Designing a minibinder against a Pinirhizobacter DUF3293 protein

The binder covers a mixed surface on the DUF3293 domain-containing protein from Pinirhizobacter. Strands supply nonpolar side chains flanked by arginines, a loop contributes a tryptophan, and a helical stretch adds several charged residues. The binder itself is a helical protein of 67 residues. Every structure and every effect on binding described here is computed, not measured.

Target sequence: MALVNAHDTAYRRTDYRVRLPRGGHASIRVDAPLPPELSAVIGEACWAIITGWNPGSVRQSPEVNRAAQRRLLGLLKAASPSVLWPSVGVGNQLWREASLFVVGIDAWRILAIAEACGQHAIVCGKGKARPALAWL

Starting binder: SEEELEARLRRYEKFKSRVLGKEYAEEIIRQVREEGKDLEDVLEQFYFENFDDLSNDQLAEFFDVDQ

Co-folded model of the target and the binder:
């Protein structure tokens, strides 16, 4: 409970910057309205922001984190999403964590992939509903 | 070791010049060689500092450092 509470605050204060195809980014925040650029791309589909970094919420070296992200990228590509774009979570005190924005993968498969990557939560939603934090 | 570091820098220089462009690759190498920074830390910092300006292919290729 205490660990969940501490991580919950961090997730909710994080700016998830999704890289747009032509440059720049659009931001996703838990419980805030989706930006129009992403709402258009999402349509009615399921979407998620998933990271392979720091499994179990334990800080890892940059080399380990990039290897984990490559594995995550492979799993997501195998699921044939309609969108798979880079994102970065930007938190307090210069905290940054690489992640991936995906659209069009069934919620069950997304949760299974995130669990396989040792993650405790993901940011996700369906259609125009506000981004939610889903605990695993 | 210094020999292992030089081999890694040569591989990254070749890879990153194709993916990130020569200007970016040269700056990364300069920071490692002249400022003594850790290569992986410099790559992460570069990735995050230039997030908006890199192509999507460049961002995705960042994770294929062993090619």

At the start, Phe48 in the binder's third helix lies against target Trp53, Val88, Arg96, Glu97 and Ala98, while binder Phe51 meets target Arg17, Arg19, Pro86, Ser87 and Val88. Binder Glu40 and Asp66 form salt bridges with target Arg66 and Arg70, respectively. Mutations always refer to the binder, and each design is compared with its parent, the best design so far.

Phe51Met/Asn56Gln is predicted to bind more weakly than the starting design. Methionine replaces the ring lying on the target's strands, and glutamine lengthens a fourth-helix residue that only grazes target Pro21. The variant has no reliable placement, so its contacts are unknown, but a flexible chain may cover this patch less well than a flat ring.

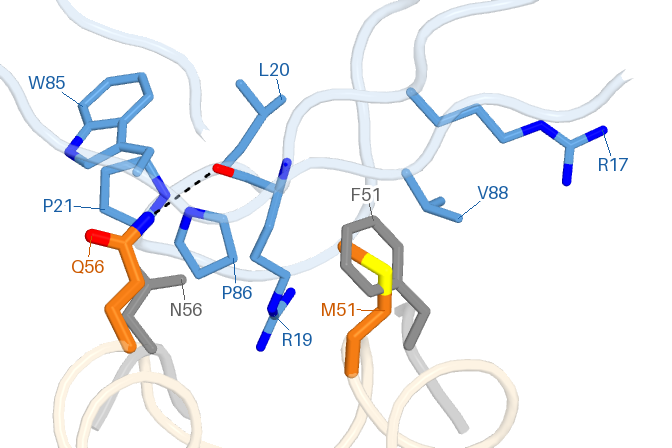
Phe51Met/Asn56Gln, with old side chains in gray, new ones in orange, and target residues including Arg19, Pro21 and Pro86 in blue. The close-ups each come from a single predicted structure, whose polar contacts are dashed; only those that persist from model to model count as bonds in the text.

Phe48Ile/Asn56Val/Ala60Asp is predicted to destabilize the complex. No dependable binding arrangement emerges. In the parent, binder Asn56 and Ala60 contribute little contact, so suspicion falls on position 48, where a shorter, branched isoleucine may fail to span target Trp53, Val88 and Ala98.

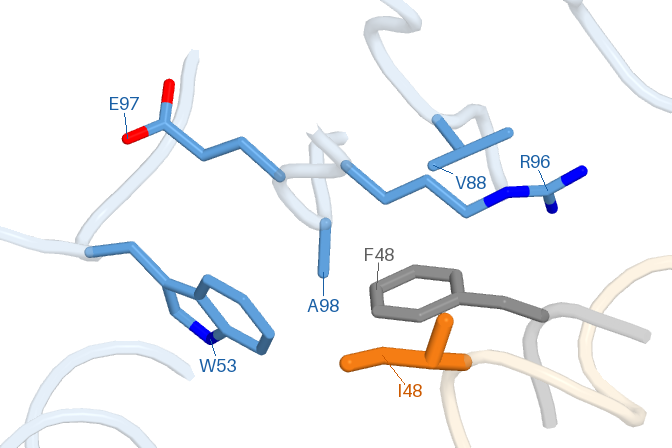
Phe48Ile beside target Trp53, Val88, Arg96, Glu97 and Ala98.

Phe63Leu is predicted to bind more tightly and becomes the parent. This fourth-helix side chain trades contact with polar target Gln69 for contact with Leu73, plausibly a better match of two aliphatic groups. Elsewhere, binder Asn56 gains a hydrogen bond to the backbone of target Pro21, and binder Phe51 loses touch with target Arg17.

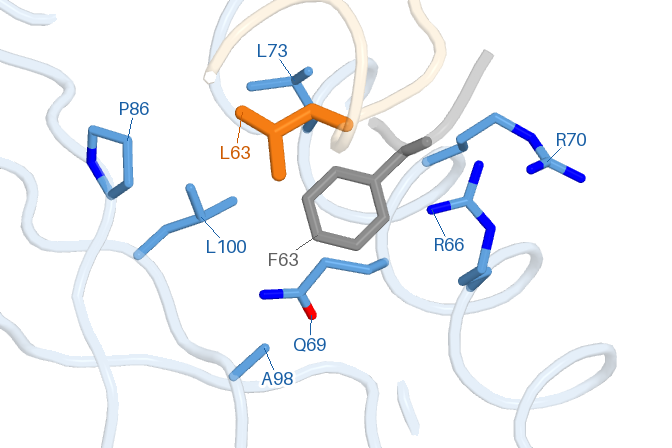
Phe63Leu with target residues including Gln69, Arg70 and Leu73.

Glu61Ala leaves predicted binding essentially unchanged and is not kept. Neither side chain at this fourth-helix position makes lasting contact with the target, which probably explains why the charge is dispensable.

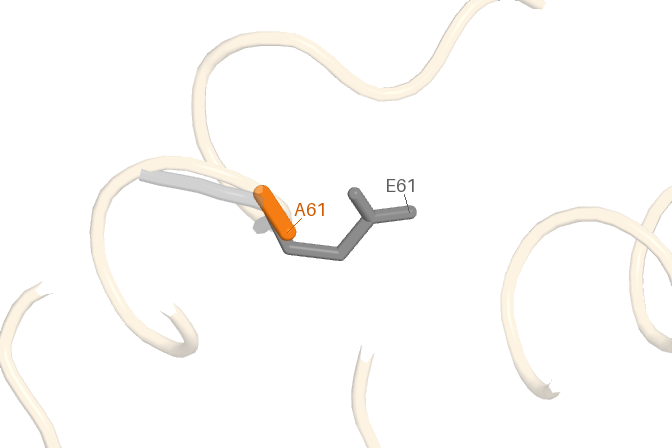
Glu61Ala, with no target residue near enough to be drawn.

With Asp52Trp/Leu54Met/Asn56Leu, the binder is predicted to bind much more weakly. All three original residues make hydrogen bonds: Asp52 to target Gly24 and His25, the backbone of loop residue Leu54 to target Arg19, and Asn56 to target Pro21. The variant cannot be placed with confidence. Bulkier, nonpolar side chains may disrupt this polar network.

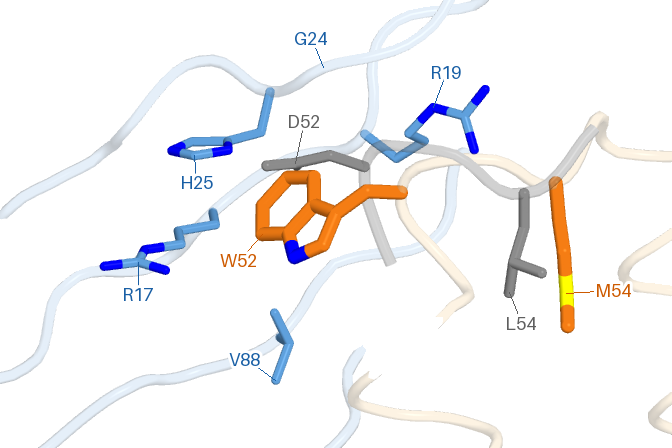
Asp52Trp/Leu54Met laid onto the parent's pose, near target Arg19, Gly24 and His25.

Glu40Ile/Phe51Asp/Asn56Thr is predicted to destabilize the complex greatly. There is no trustworthy structure, so we reason from chemistry. Isoleucine cannot keep the salt bridge to target Arg66, aspartate puts a charge where a ring covered target Pro86 and Val88, and threonine may miss the hydrogen bond to target Pro21. Any of these could contribute.

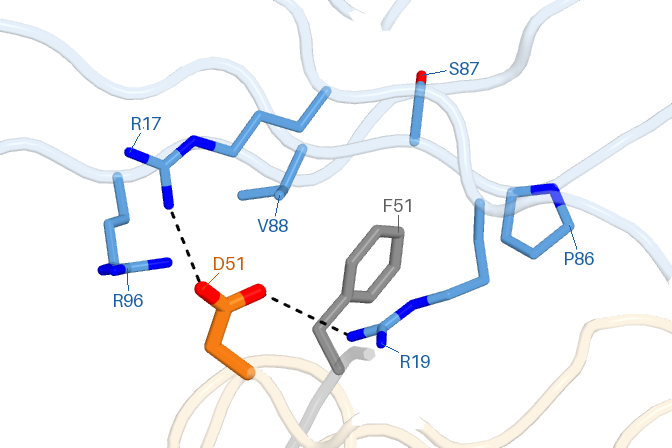
Phe51Asp with target residues including Arg19, Pro86 and Val88.

Much weaker binding is also predicted for Asp41Ser/Tyr47Phe/Phe51Ala/Glu61Asp. In the parent, Asp41 and Tyr47 merely brush target Pro62 and Pro86, and Glu61 has no steady partner. Cutting Phe51 back to a methyl group is therefore the likeliest cause, although the variant's position on the target is uncertain.

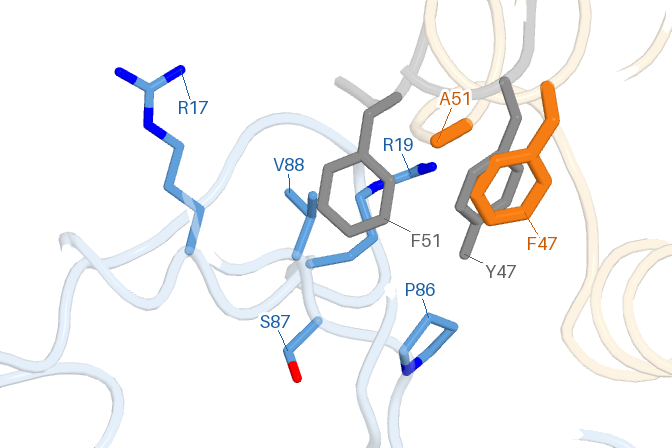
Phe51Ala/Tyr47Phe laid onto the parent's pose, near target Arg19, Pro86 and Val88.

Glu44Ala/Asn56Gln/Leu63Phe is predicted to bind more weakly. Alanine gives up the third helix's contact from position 44 to target Trp53 and scarcely reaches Pro62, while binder Phe48 loses target Ala98. Yet the new glutamine hydrogen-bonds to the backbone of target Arg19 and lies against Pro21, Trp85 and Pro86, and the restored phenylalanine meets target Arg66, Gln69 and Ala98 instead of Leu73. These new contacts apparently do not make up for those surrendered.

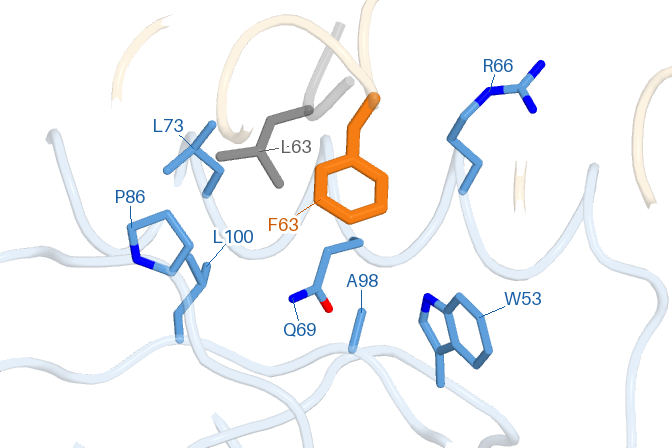
Leu63Phe with target residues including Arg66, Gln69, Leu73 and Ala98.

Glu44Gln/Ala60Leu/Asp64Ala is predicted to stabilize the complex, and all three mutations are carried forward. Glutamine keeps glutamate's reach to target Trp53 and Pro62 without the charge, and leucine adds a nonpolar contact with target Pro86. Binder Asn56 shifts its hydrogen bond from the backbone of target Pro21 to that of Arg19. Together these changes seem to outweigh two losses, the salt bridge from binder Asp64 to target Arg70 and the backbone hydrogen bond from binder Asp52 to target Gly24.

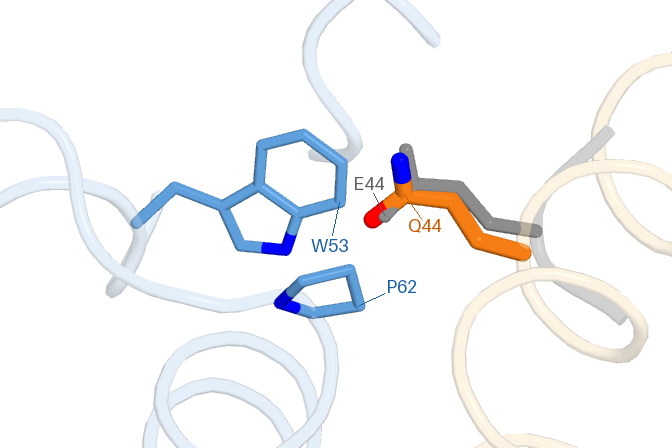
Glu44Gln beside target Trp53 and Pro62.

Tyr12Met/Val42Ala is predicted to bind more tightly and is the next parent. These positions, in the first and third helices, have no steady target contact before or after. The only new feature is that binder Glu40 sits near the like charge of target Glu63, so the contacts do not explain the gain.

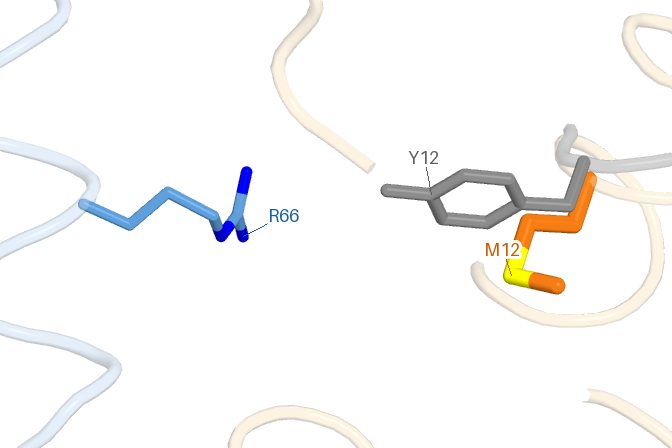
Tyr12Met with target Arg66.

Lys14Arg/Lys16Leu/Asp41Glu is predicted to bind much more tightly, and it too is kept. The two first-helix positions remain out of contact, and residue 41 still only skims target Pro62. The backbone of binder Val65 gains a hydrogen bond to target Arg70, while binder Leu63 loses a contact with target Gln69. This hardly accounts for so large a gain. Since leucine and glutamate favor helices, a better-organized binder is one possibility.

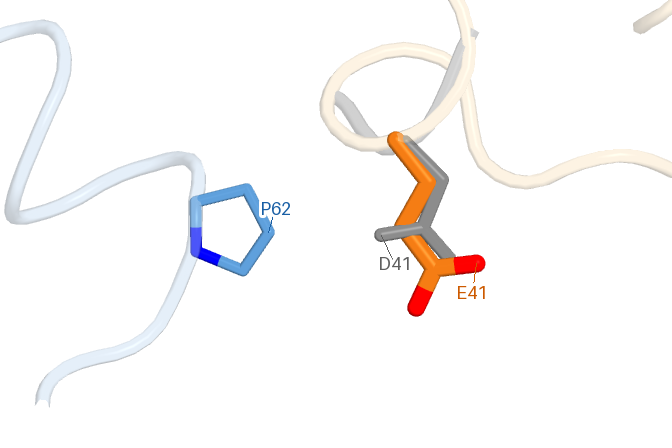
Asp41Glu beside target Pro62.

Glu40Asp/Leu43Phe is predicted to destabilize the complex severely. The shorter acid retains its salt bridge to target Arg66, and phenylalanine rests on that arginine as leucine did. The losses appear in the binder's tail, where Val65 gives up backbone hydrogen bonds to target Arg66 and Arg70, and binder Gln67 its bond to target Arg66. Altering the arginine's neighbors may keep the tail from settling against it.

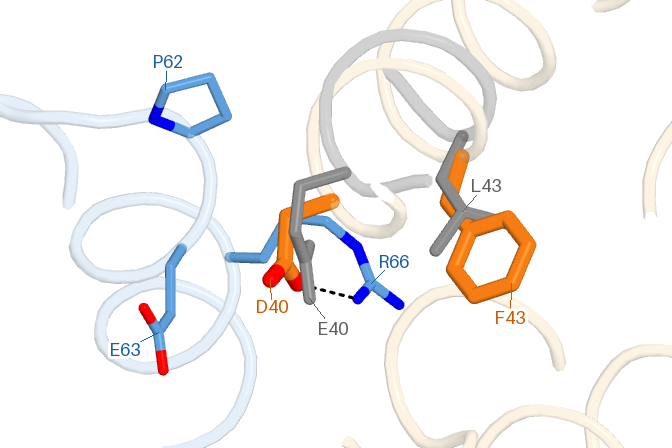
Glu40Asp/Leu43Phe beside target Pro62, Glu63 and Arg66.

Leu43Tyr alone is predicted to bind much more weakly. Tyrosine still contacts target Arg66, but the backbone hydrogen bonds from binder Val65 to target Arg70 and from binder Gln67 to target Arg66 disappear again. New packing against target Gln69 and Arg70 does not compensate. This single mutation suggests that an aromatic ring is too bulky here, which could also explain the previous design.

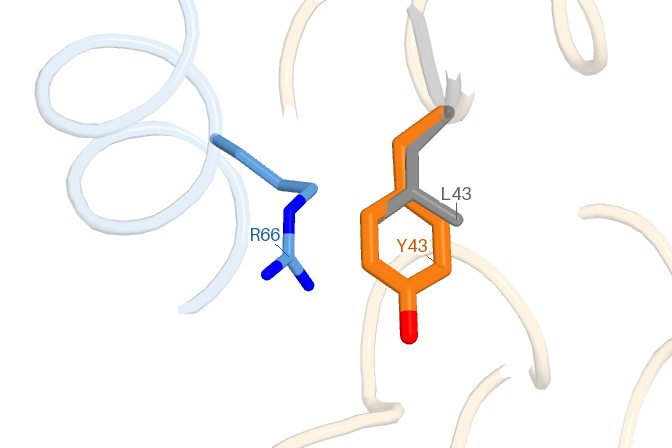
Leu43Tyr beside target Arg66.

For Phe51Glu/Leu54Ala/Leu59Met/Leu60Phe, the prediction is a far less stable complex. In the parent, these four residues together hold target Arg19 and Pro86, while the variant finds no convincing pose. Glutamate might look like a partner for the arginine, but it probably suits the nonpolar surface alongside poorly, and three leucines are lost at the same time.

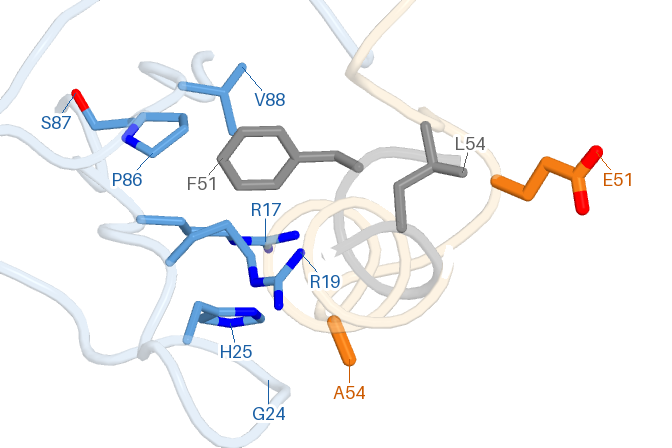
Phe51Glu/Leu54Ala laid onto the parent's pose, near target Arg19, His25, Pro86 and Val88.

Arg10Glu/Phe15Glu/Tyr24Arg/Val65Ile is predicted to stabilize the complex and becomes the parent. The first three positions, in the first and second helices, make no lasting target contact, and isoleucine keeps valine's backbone hydrogen bonds to target Arg66 and Arg70. The contacts offer no explanation, though a more negative binder may suit this arginine-rich surface.

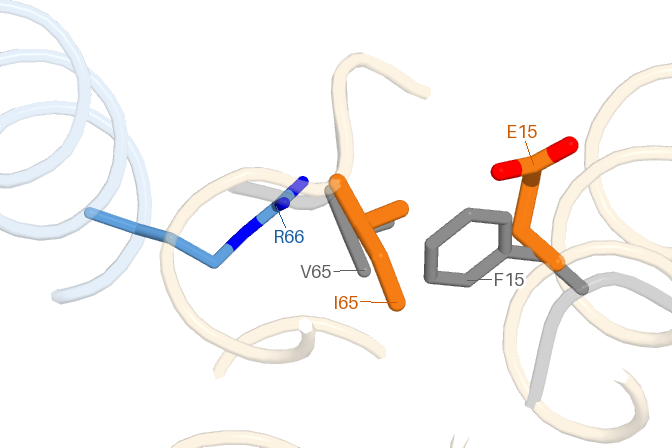
Val65Ile/Phe15Glu with target Arg66.

Arg8Phe/Tyr47Glu/Phe51Tyr is predicted to bind much more weakly. Removing binder Arg8 from near target Arg66 should ease repulsion, but the new glutamate loses light contacts with target Pro86 and Ala98. Binder Tyr51 keeps target Arg19 while losing Pro86, Ser87 and Val88, and binder Gln44 leaves target Trp53. Even an added hydroxyl may be unwelcome at position 51, although this design does not isolate it.

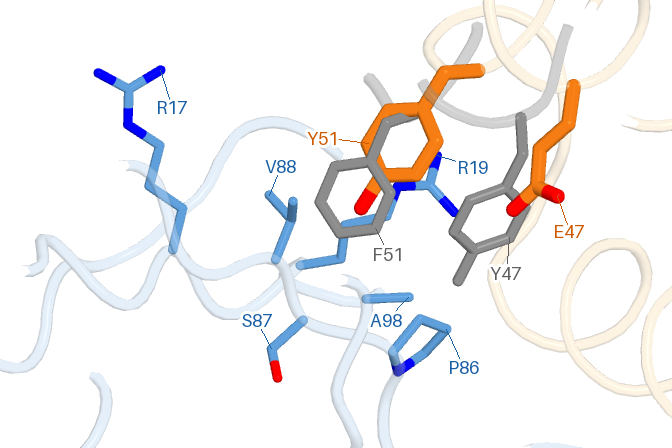
Phe51Tyr/Tyr47Glu with target residues including Arg19, Pro86, Val88 and Ala98.

Phe51Arg/Leu63Phe/Gln67Tyr is predicted to destabilize the complex greatly. The binder is modelled in a different pose, with Arg51 displaced from the phenylalanine's site to the fringe of target Leu84 and Trp85, perhaps repelled by the target's arginines. Binder Tyr67 lies on target Arg19 instead of bonding to Arg66. Binder Phe63 packs more extensively than leucine did, around target Leu73, Trp85 and Leu100, but this does not rescue the design.

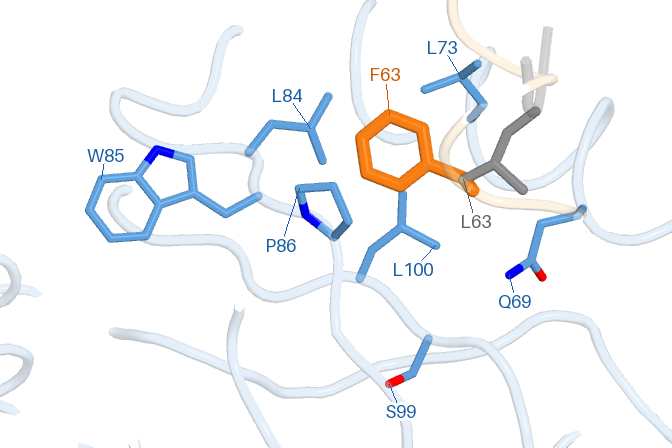
Leu63Phe with target residues including Gln69, Leu73, Trp85 and Leu100.

The best design overall is thus the one that introduces Arg10Glu/Phe15Glu/Tyr24Arg/Val65Ile. It inherits Phe63Leu, Glu44Gln/Ala60Leu/Asp64Ala, Tyr12Met/Val42Ala and Lys14Arg/Lys16Leu/Asp41Glu. It is predicted to bind much more tightly than the start, and its interface is modelled with confidence.

Final binder: SEEELEARLERMERELSRVLGKERAEEIIRQVREEGKDLEEALQQFYFENFDDLSNDQLLEFLAIDQ

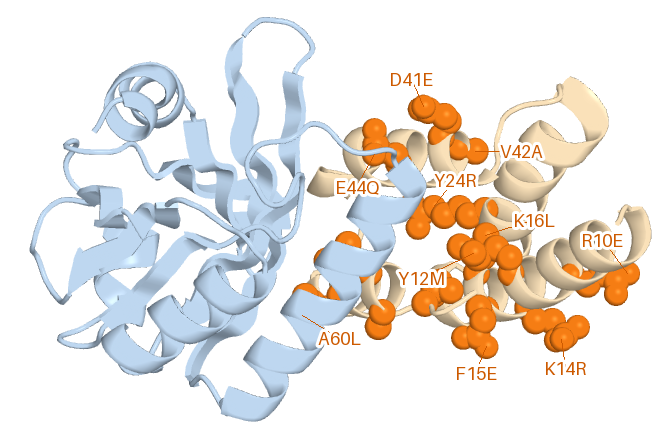
The final complex, with the target in pale blue, the binder in pale orange, and side chains that differ from the start as orange spheres.

On the target's strands, the predictions favor phenylalanines at binder positions 48 and 51, supported by leucines at 59 and 60 against target Pro86. Every design replacing either ring is predicted to bind more weakly, though always with other mutations present. Alongside, binder Asp52, Asn56 and the Leu54 backbone supply hydrogen bonds to target His25 and Arg19. Position 44 appears to need a side chain long enough to reach target Trp53, such as glutamine, and position 63 does better with leucine than phenylalanine.

Around target Arg66 and Arg70, the predictions favor a binder with acids at 40 and 66, leucine at 43, and a tail whose backbone can hydrogen-bond to both arginines. Positions away from the interface are also worth varying, although their gains are harder to explain. The changes to avoid are aromatic rings at 43, small or charged residues at 51, and wholesale nonpolar replacement of the hydrogen-bonding residues at 52 and 56.